Researcher: The target is a bacterial CarD family transcriptional regulator, with this sequence: MFQIGQMAVYPAHGVGIIESIQEREMGGSPQRFYIMRLLDNDMIIMIPTTNARNIGLRNVIDTTSVPQVYEILSLRPLRLNNQTWNRRYRDYMDKIKTGSPFRVAEVLRDLTLLKTEKELSFGERKMLDTAKNLLVRELSLVNNKKEDEIEAHLQELLGQEEVPRPS

The starting minibinder is: KKLTKEEVEKVKKLAEEKGFNALVDKIKEGGYIIVIFDKDNNPIIQADSSPDGKAILEFNVKDDPEIKALIELLQ

The predicted pose of the binder on its target:
Amino acid sequence: MFQIGQMAVYPAHGVGIIESIQEREMGGSPQRFYIMRLLDNDMIIMIPTTNARNIGLRNVIDTTSVPQVYEILSLRPLRLNNQTWNRRYRDYMDKIKTGSPFRVAEVLRDLTLLKTEKELSFGERKMLDTAKNLLVRELSLVNNKKEDEIEAHLQELLGQEEVPRPS
Amino acid sequence: KKLTKEEVEKVKKLAEEKGFNALVDKIKEGGYIIVIFDKDNNPIIQADSSPDGKAILEFNVKDDPEIKALIELLQ
């Protein structure tokens, strides 16, 4: 159960604050909702309290998980470059929708590496920005550091080796 | 484009007739919010009708003609 004033993470939409818990009638019966304000765009999300865990609402990651995020950004694993664009785009979207910071890190890494090989499409650029903002904001909160500092560190990890086409 | 109270209530009725759940609420900034849920109360889309003309948030939009029709009414 999430508390009023608590930070939480919504899959694909990022970090927000639980501002209140309110009751509304929906489907013929009273339902309780978390009223969450997203830090990214200041928008309100209404989340049924009974479905919050199934939807994937989670606590901000703990500090012990941060090294694994950084390790993923530093890896250059063997990759199959024969996928079609539509299949690759779908795979990235699926990863972001999991809400997992580890999966989001894979997307940020892969799109950053792709950017060194070609100019990204509008959709690819938007997805890169989404993955980056999701990680930067959550890591800024966990590490109690400014977003600019986190972003600089992520860029260092992503450029640590000269980046050829992913293999 | 801003959504009126009448528009969000109309979309709510249409969504419920199609088997979705819907919630309409007024936000502090002087606008309206509508959220469309599937039958298991998983969110599909949310539209904010504040004076600023806030964007639609998509949670699980499929190639469902009924969902696309609701989105068109909310844009």

Modeller: Every structure and binding outcome here comes from computation, not from experiment.

Researcher: The first round makes L23R, F37N and A55V in the binder. Leu23 rests on the target's Arg24, Phe33 and Met46, Phe37 on its Met26, Phe33 and Pro48, and Ala55 grazes its Met43. How would binding shift?

Modeller: It would likely weaken greatly, and no reliable complex emerges. Putting polar groups on a greasy patch is a plausible cause, though the changes can't be separated. The starting design stays the template, our running best.

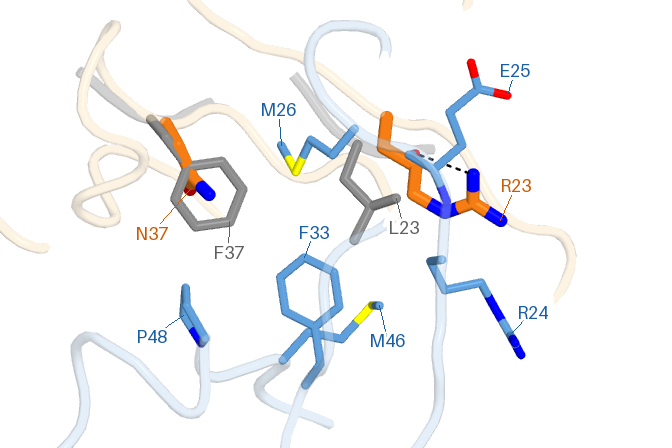
L23R and F37N near the target's Arg24, Met26, Phe33 and Met46, with old side chains gray, new ones orange and target residues blue. In every panel, a dashed line is a polar contact in that particular model; the text goes by what most predictions agree on, which may be fewer bonds.

Researcher: Could N41R, Q46V and F59Q cost some grip? Asn41 meets the target's Met26 and Asn51, Gln46 hydrogen-bonds to its Ile44 backbone, and Phe59 lies against its Tyr10, His13 and Ile45.

Modeller: No, the predicted grip stays about the same, so none is kept. Arg41 adds hydrogen bonds to the target's Gln31, Thr50 and Asn51, and Val46 meets its Met43 and Ile45, but Gln59 loses most of the ring's packing. Gains and losses may cancel.

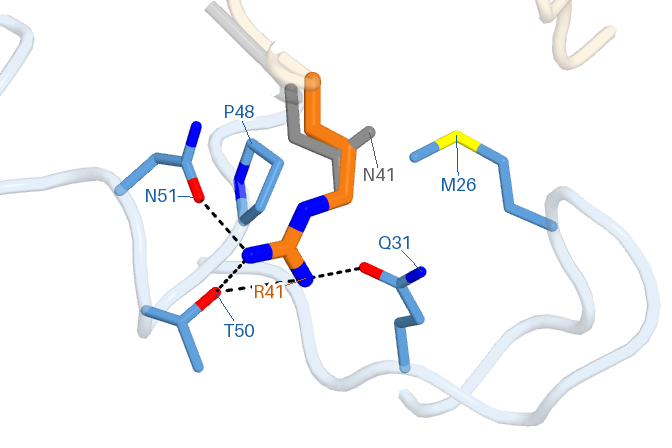
N41R beside the target's Met26, Gln31, Thr50 and Asn51.

Researcher: Are F37P and L57F harmful or helpful? Phe37 covers the target's Met26, Phe33 and Pro48, and Leu57 its His13, Met43 and Ile45.

Modeller: Very harmful in the prediction, with no trustworthy binding arrangement. Proline lacks the backbone NH that strands pair through, and phenylalanine may crowd its site. Either could be responsible.

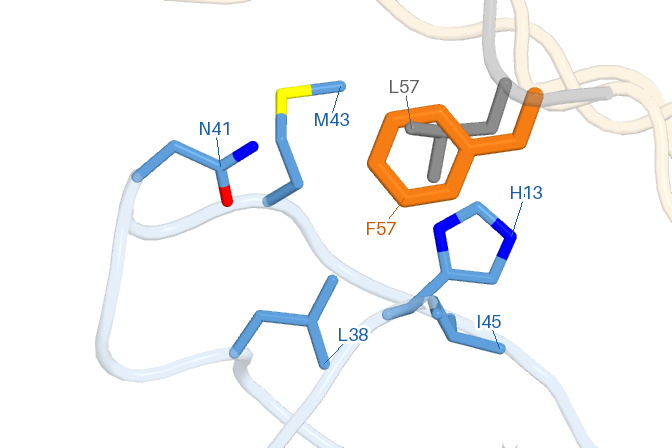
L57F near the target's His13, Met43 and Ile45.

Researcher: Does Q46Y make a better binder than the template? Gln46 bonds to the target's Ile44 backbone.

Modeller: No, a far poorer one is predicted, without a credible pose. Valine was tolerated here alongside other changes, so the ring's bulk seems a likelier problem than the lost bond.

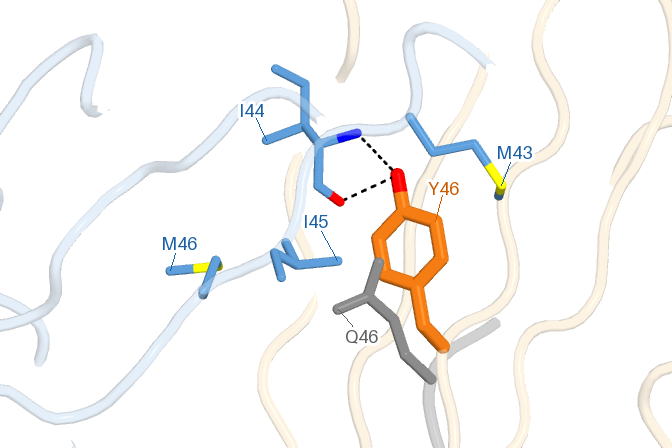
Q46Y near the target's Met43, Ile44, Ile45 and Met46.

Researcher: Ser50 has no lasting target contact. Does S50T hurt binding?

Modeller: No, computed binding is essentially unchanged. Thr50 finds no steady partner either, and the template stands.

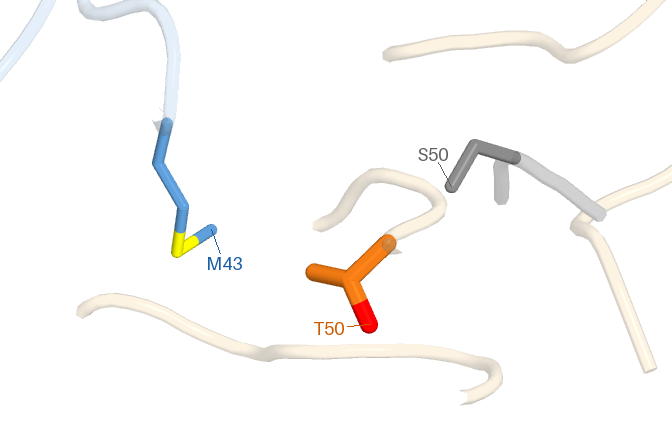
S50T near the target's Met43, with the old binder overlaid on the new pose.

Researcher: Explain what L23F, D25Y and Q46L do. Leu23 touches the target's Arg24, Phe33 and Met46, Asp25 forms a salt bridge with that arginine, and Gln46 has its backbone bond.

Modeller: They severely impair predicted binding, leaving no dependable complex. Crowding by two rings or loss of the charge pair might explain it, but no change is isolated.

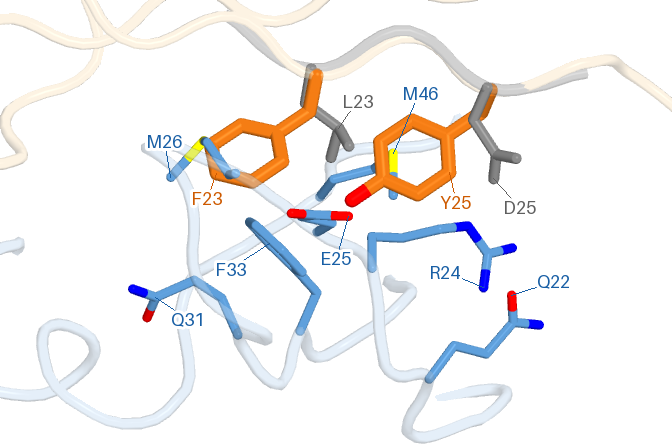
L23F and D25Y near the target's Arg24, Phe33 and Met46, with the variant overlaid on the earlier pose.

Researcher: How would binding shift with D48A and S50T? Asp48 sits against the target's Met43, while Ser50 has no steady partner.

Modeller: It would probably strengthen, and this becomes the template. Both new residues pack against that methionine, and the binder's Gln46 bonds to the target's Met46 backbone. Since S50T alone did nothing, removing a charge from a hydrophobic contact probably matters, perhaps with threonine's help.

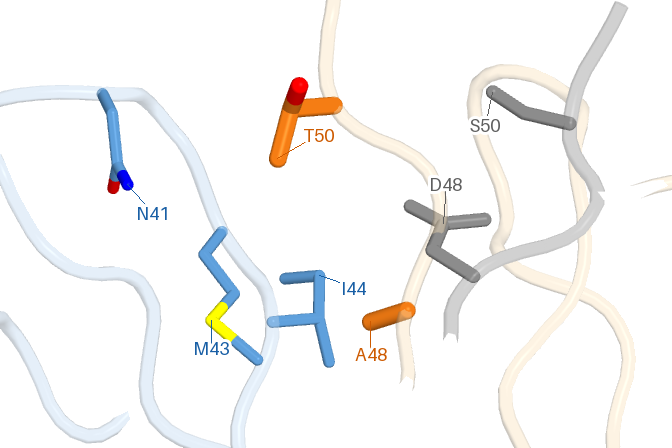
D48A and S50T beside the target's Met43.

Researcher: Phe37 now touches the target's Met26 and Phe33. Could F37M cost some grip?

Modeller: No, the modelled grip tightens, so Met37 joins the template. It keeps both partners and reaches the target's Pro48, perhaps because a flexible chain fits this patch better than a rigid ring.

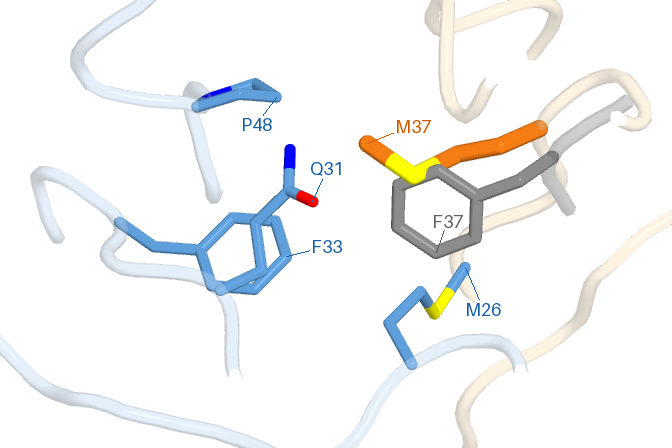
F37M among the target's Met26, Phe33 and Pro48.

Researcher: Are P43T and L57V harmful or helpful? The binder's Pro43 contacts the target's Pro48, Asn51 and Ile55, and Leu57 its Tyr10, His13, Met43 and Ile45.

Modeller: Strongly harmful, by prediction. Thr43 only brushes the target's Pro48, and the shorter Val57 loses its Tyr10 and Ile45. Thinner packing at both sites is the likely cause.

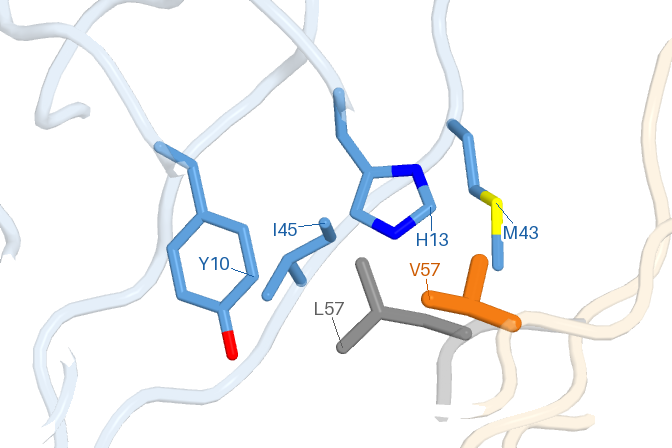
L57V near the target's Tyr10, His13, Met43 and Ile45.

Researcher: Do N41Q, P43M and L57I give a better binder? The binder's Asn41 bonds to the target's Met26 backbone, and Pro43 and Leu57 have the contacts just described.

Modeller: Yes, it is predicted to be better, and all three enter the template. Gln41 makes a backbone hydrogen bond with the target's Asn51, the binder's Met43 touches Pro48, and Ile57 keeps Tyr10, His13 and Met43. The binder's Val35 gains the target's Met26, but other contacts vanish, so the gain has no clear explanation.

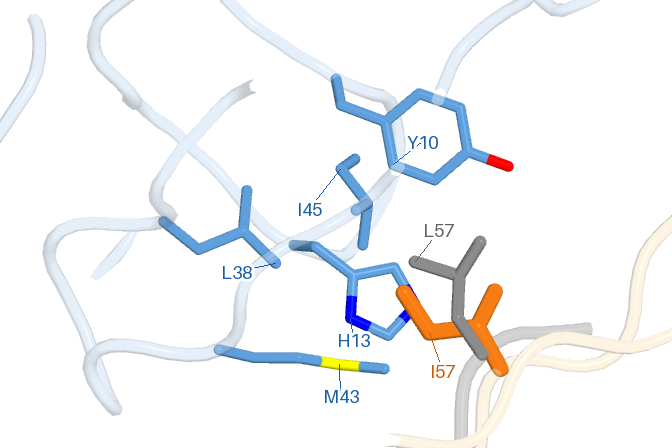
L57I near the target's Tyr10, His13 and Met43.

Researcher: Do D25E, I44M and F59H hurt binding? Asp25 pairs with the target's Arg24, the binder's Ile44 has no steady contact, and Phe59 touches the target's Tyr10.

Modeller: No, they are expected to help, and the template takes all three. Glu25 keeps the salt bridge and packs against the target's Arg24 and Met46, while Met44 and His59 both meet its Ile55. Longer reach at 25 and 44 may contribute, though credit can't be divided.

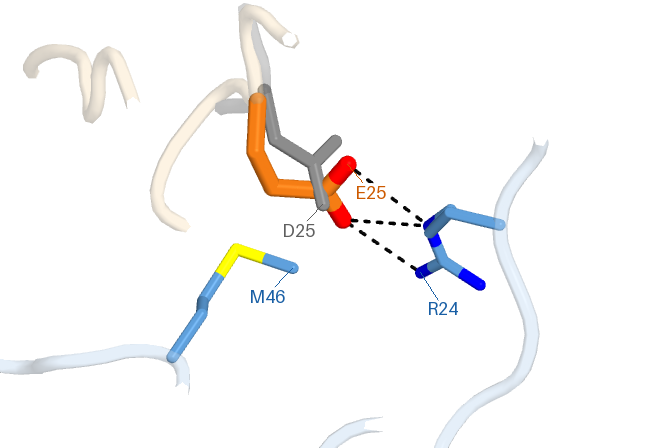
D25E beside the target's Arg24 and Met46.

Researcher: Explain what I27F and T50G do. Ile27 skims the target's Ile44, and the binder's Thr50 leans on the target's Met43.

Modeller: They impair computed binding. Phe27 gains the target's Ile35, Ile44 and Met46, but Gly50 nearly loses Met43, and the binder's Glu29 loses its salt bridge to the target's Arg37. Those losses apparently outweigh the extra packing.

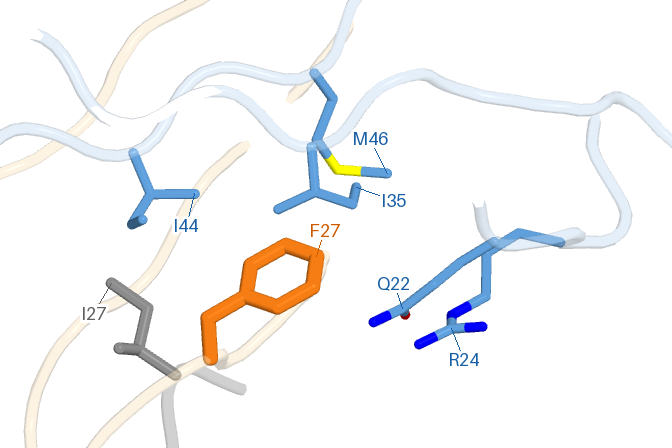
I27F near the target's Ile35, Ile44 and Met46.

Researcher: How would binding shift with A47Y and I57D? Ala47 grazes the target's Met43, and Ile57 lies against its Tyr10, His13, Met43 and Ile45.

Modeller: It would probably not shift, so the template stays. Tyr47 has no steady partner. Asp57 retains the target's Tyr10 and His13 and hydrogen-bonds to the histidine, possibly offsetting lost hydrophobic contact.

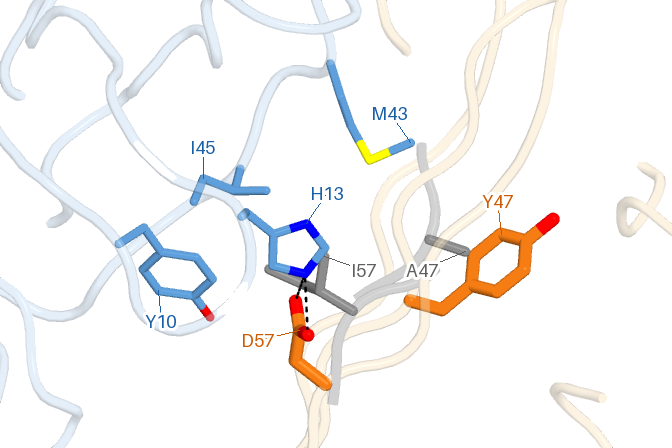
I57D and A47Y near the target's Tyr10, His13, Met43 and Ile45.

Researcher: With Ile57 on those same four target residues, could I57K cost some grip?

Modeller: Yes, the predicted grip loosens sharply. Lys57 holds none of them. Aspartate was tolerated, so the trouble may be a long, positive side chain that finds no compensating bond.

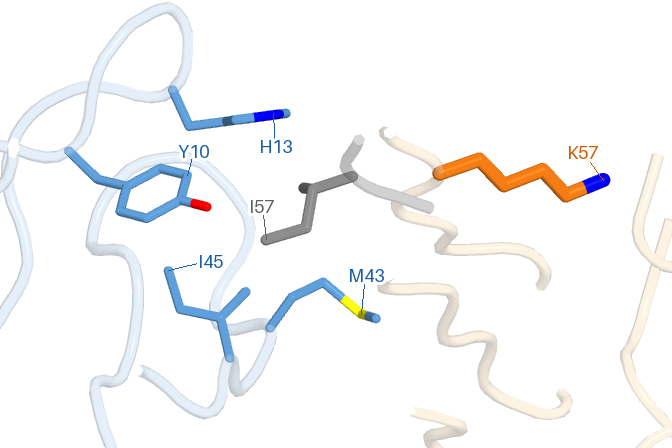
I57K near the target's Tyr10, His13, Met43 and Ile45.

Researcher: Are E25M, M37A and N42S harmful or helpful? Glu25 meets the target's Arg24 and Met46, Met37 its Met26 and Pro48, and Asn42 just reaches its Asn54.

Modeller: Neither; they are roughly neutral in the model and aren't kept. Met25 trades the salt bridge for packing that includes the target's Ile35, while Ala37 and Ser42 contribute little. The binder's Gln41 and Met44 pick up the target's Pro48, which may compensate.

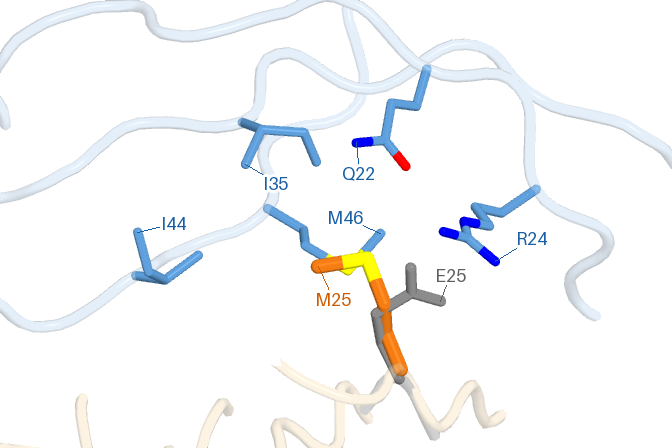
E25M near the target's Arg24, Ile35 and Met46.

Researcher: Do I33L, M44F and A55G make a better binder? Ile33 touches the target's Ile44 and Met46, Met44 its Ile55, and Ala55 its Met43.

Modeller: No, a much poorer one is predicted. Phe44 adds the target's Pro48, but Leu33 loses its Ile44, and both Gly55 and Ala48 largely let go of its Met43. Uncovering that methionine may be costly.

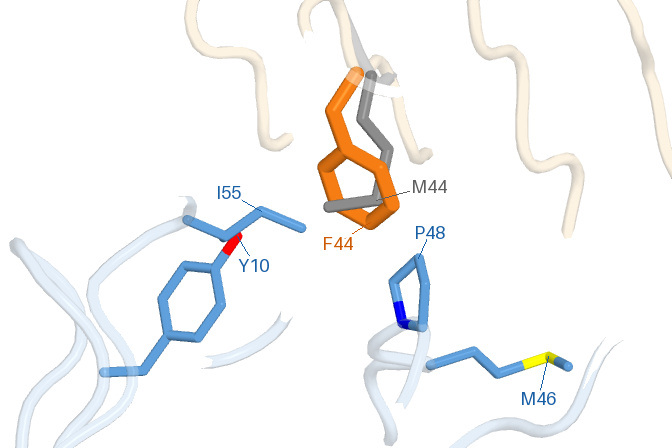
M44F near the target's Pro48 and Ile55.

Researcher: Do A47L and I57Y hurt binding? Ala47 brushes the target's Met43, and Ile57 covers its Tyr10, His13, Met43 and Ile45.

Modeller: Yes, modelled binding suffers badly. Leu47 has no stable contact, and Tyr57 reaches the target's Leu38 but gives up its Tyr10 and Met43. The binder's Ala48 also loses that methionine, suggesting the ring disturbs the fit.

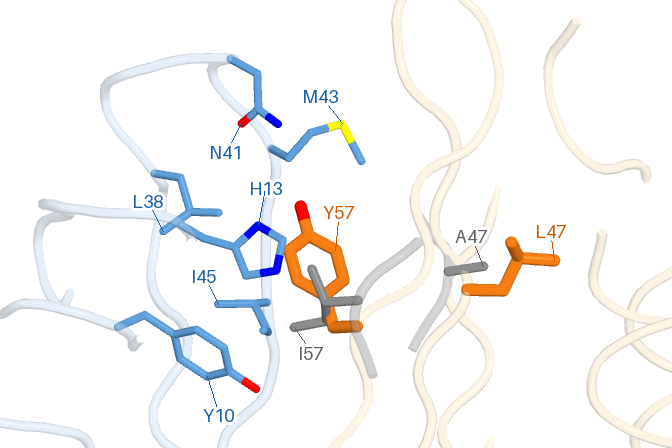
I57Y and A47L near the target's His13, Leu38, Met43 and Ile45.

Researcher: Explain what N42K and Q46E do. Asn42 skims the target's Asn54, while Gln46 packs against its Ile45 and Met46 and bonds to the latter's backbone.

Modeller: They leave predicted binding about level, and neither is kept. Lys42 stays peripheral, and Glu46 reproduces glutamine's contacts, probably through its similar shape.

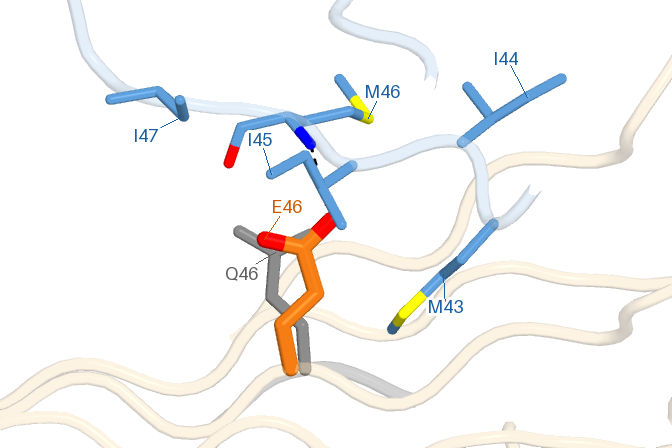
Q46E beside the target's Ile45 and Met46.

Researcher: Which design is best overall, and what does this target want?

Modeller: The template from round eleven, predicted to bind far better than the start. It carries D25E, F37M, N41Q, P43M, I44M, D48A, S50T, L57I and F59H: KKLTKEEVEKVKKLAEEKGFNALVEKIKEGGYIIVIMDKDQNMMIQAASTPDGKAIIEHNVKDDPEIKALIELLQ

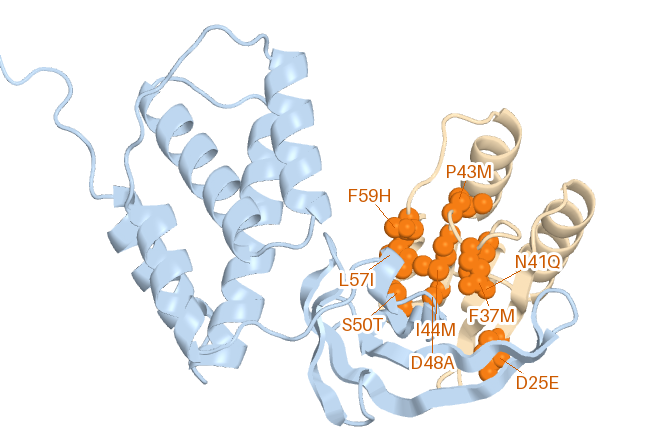
The whole final complex, with the target pale blue, the binder pale orange and side chains that differ from the start as orange spheres.

Modeller: The predictions favor binder strands lying on a mostly hydrophobic surface. Leu23, Ile33, Val35 and a flexible Met37 cover the patch around the target's Met26, Phe33 and Met46. Small side chains, Ala48, Thr50 and Ala55, surround its Met43, with Ile57 alongside, and Met44 and His59 meet its Ile55. Position 46 suits glutamine or glutamate, bonding to the target's backbone. Acidic Glu25 and Glu29 pair with the target's Arg24 and Arg37, though the first pairing seems replaceable by packing.

The clearest things to avoid are tyrosine at 46 and lysine at 57. With less certainty, since they came with other changes, the predictions also disfavor rings or valine at 57, glycine at 50 or 55, arginine or phenylalanine at 23, and proline or asparagine at 37.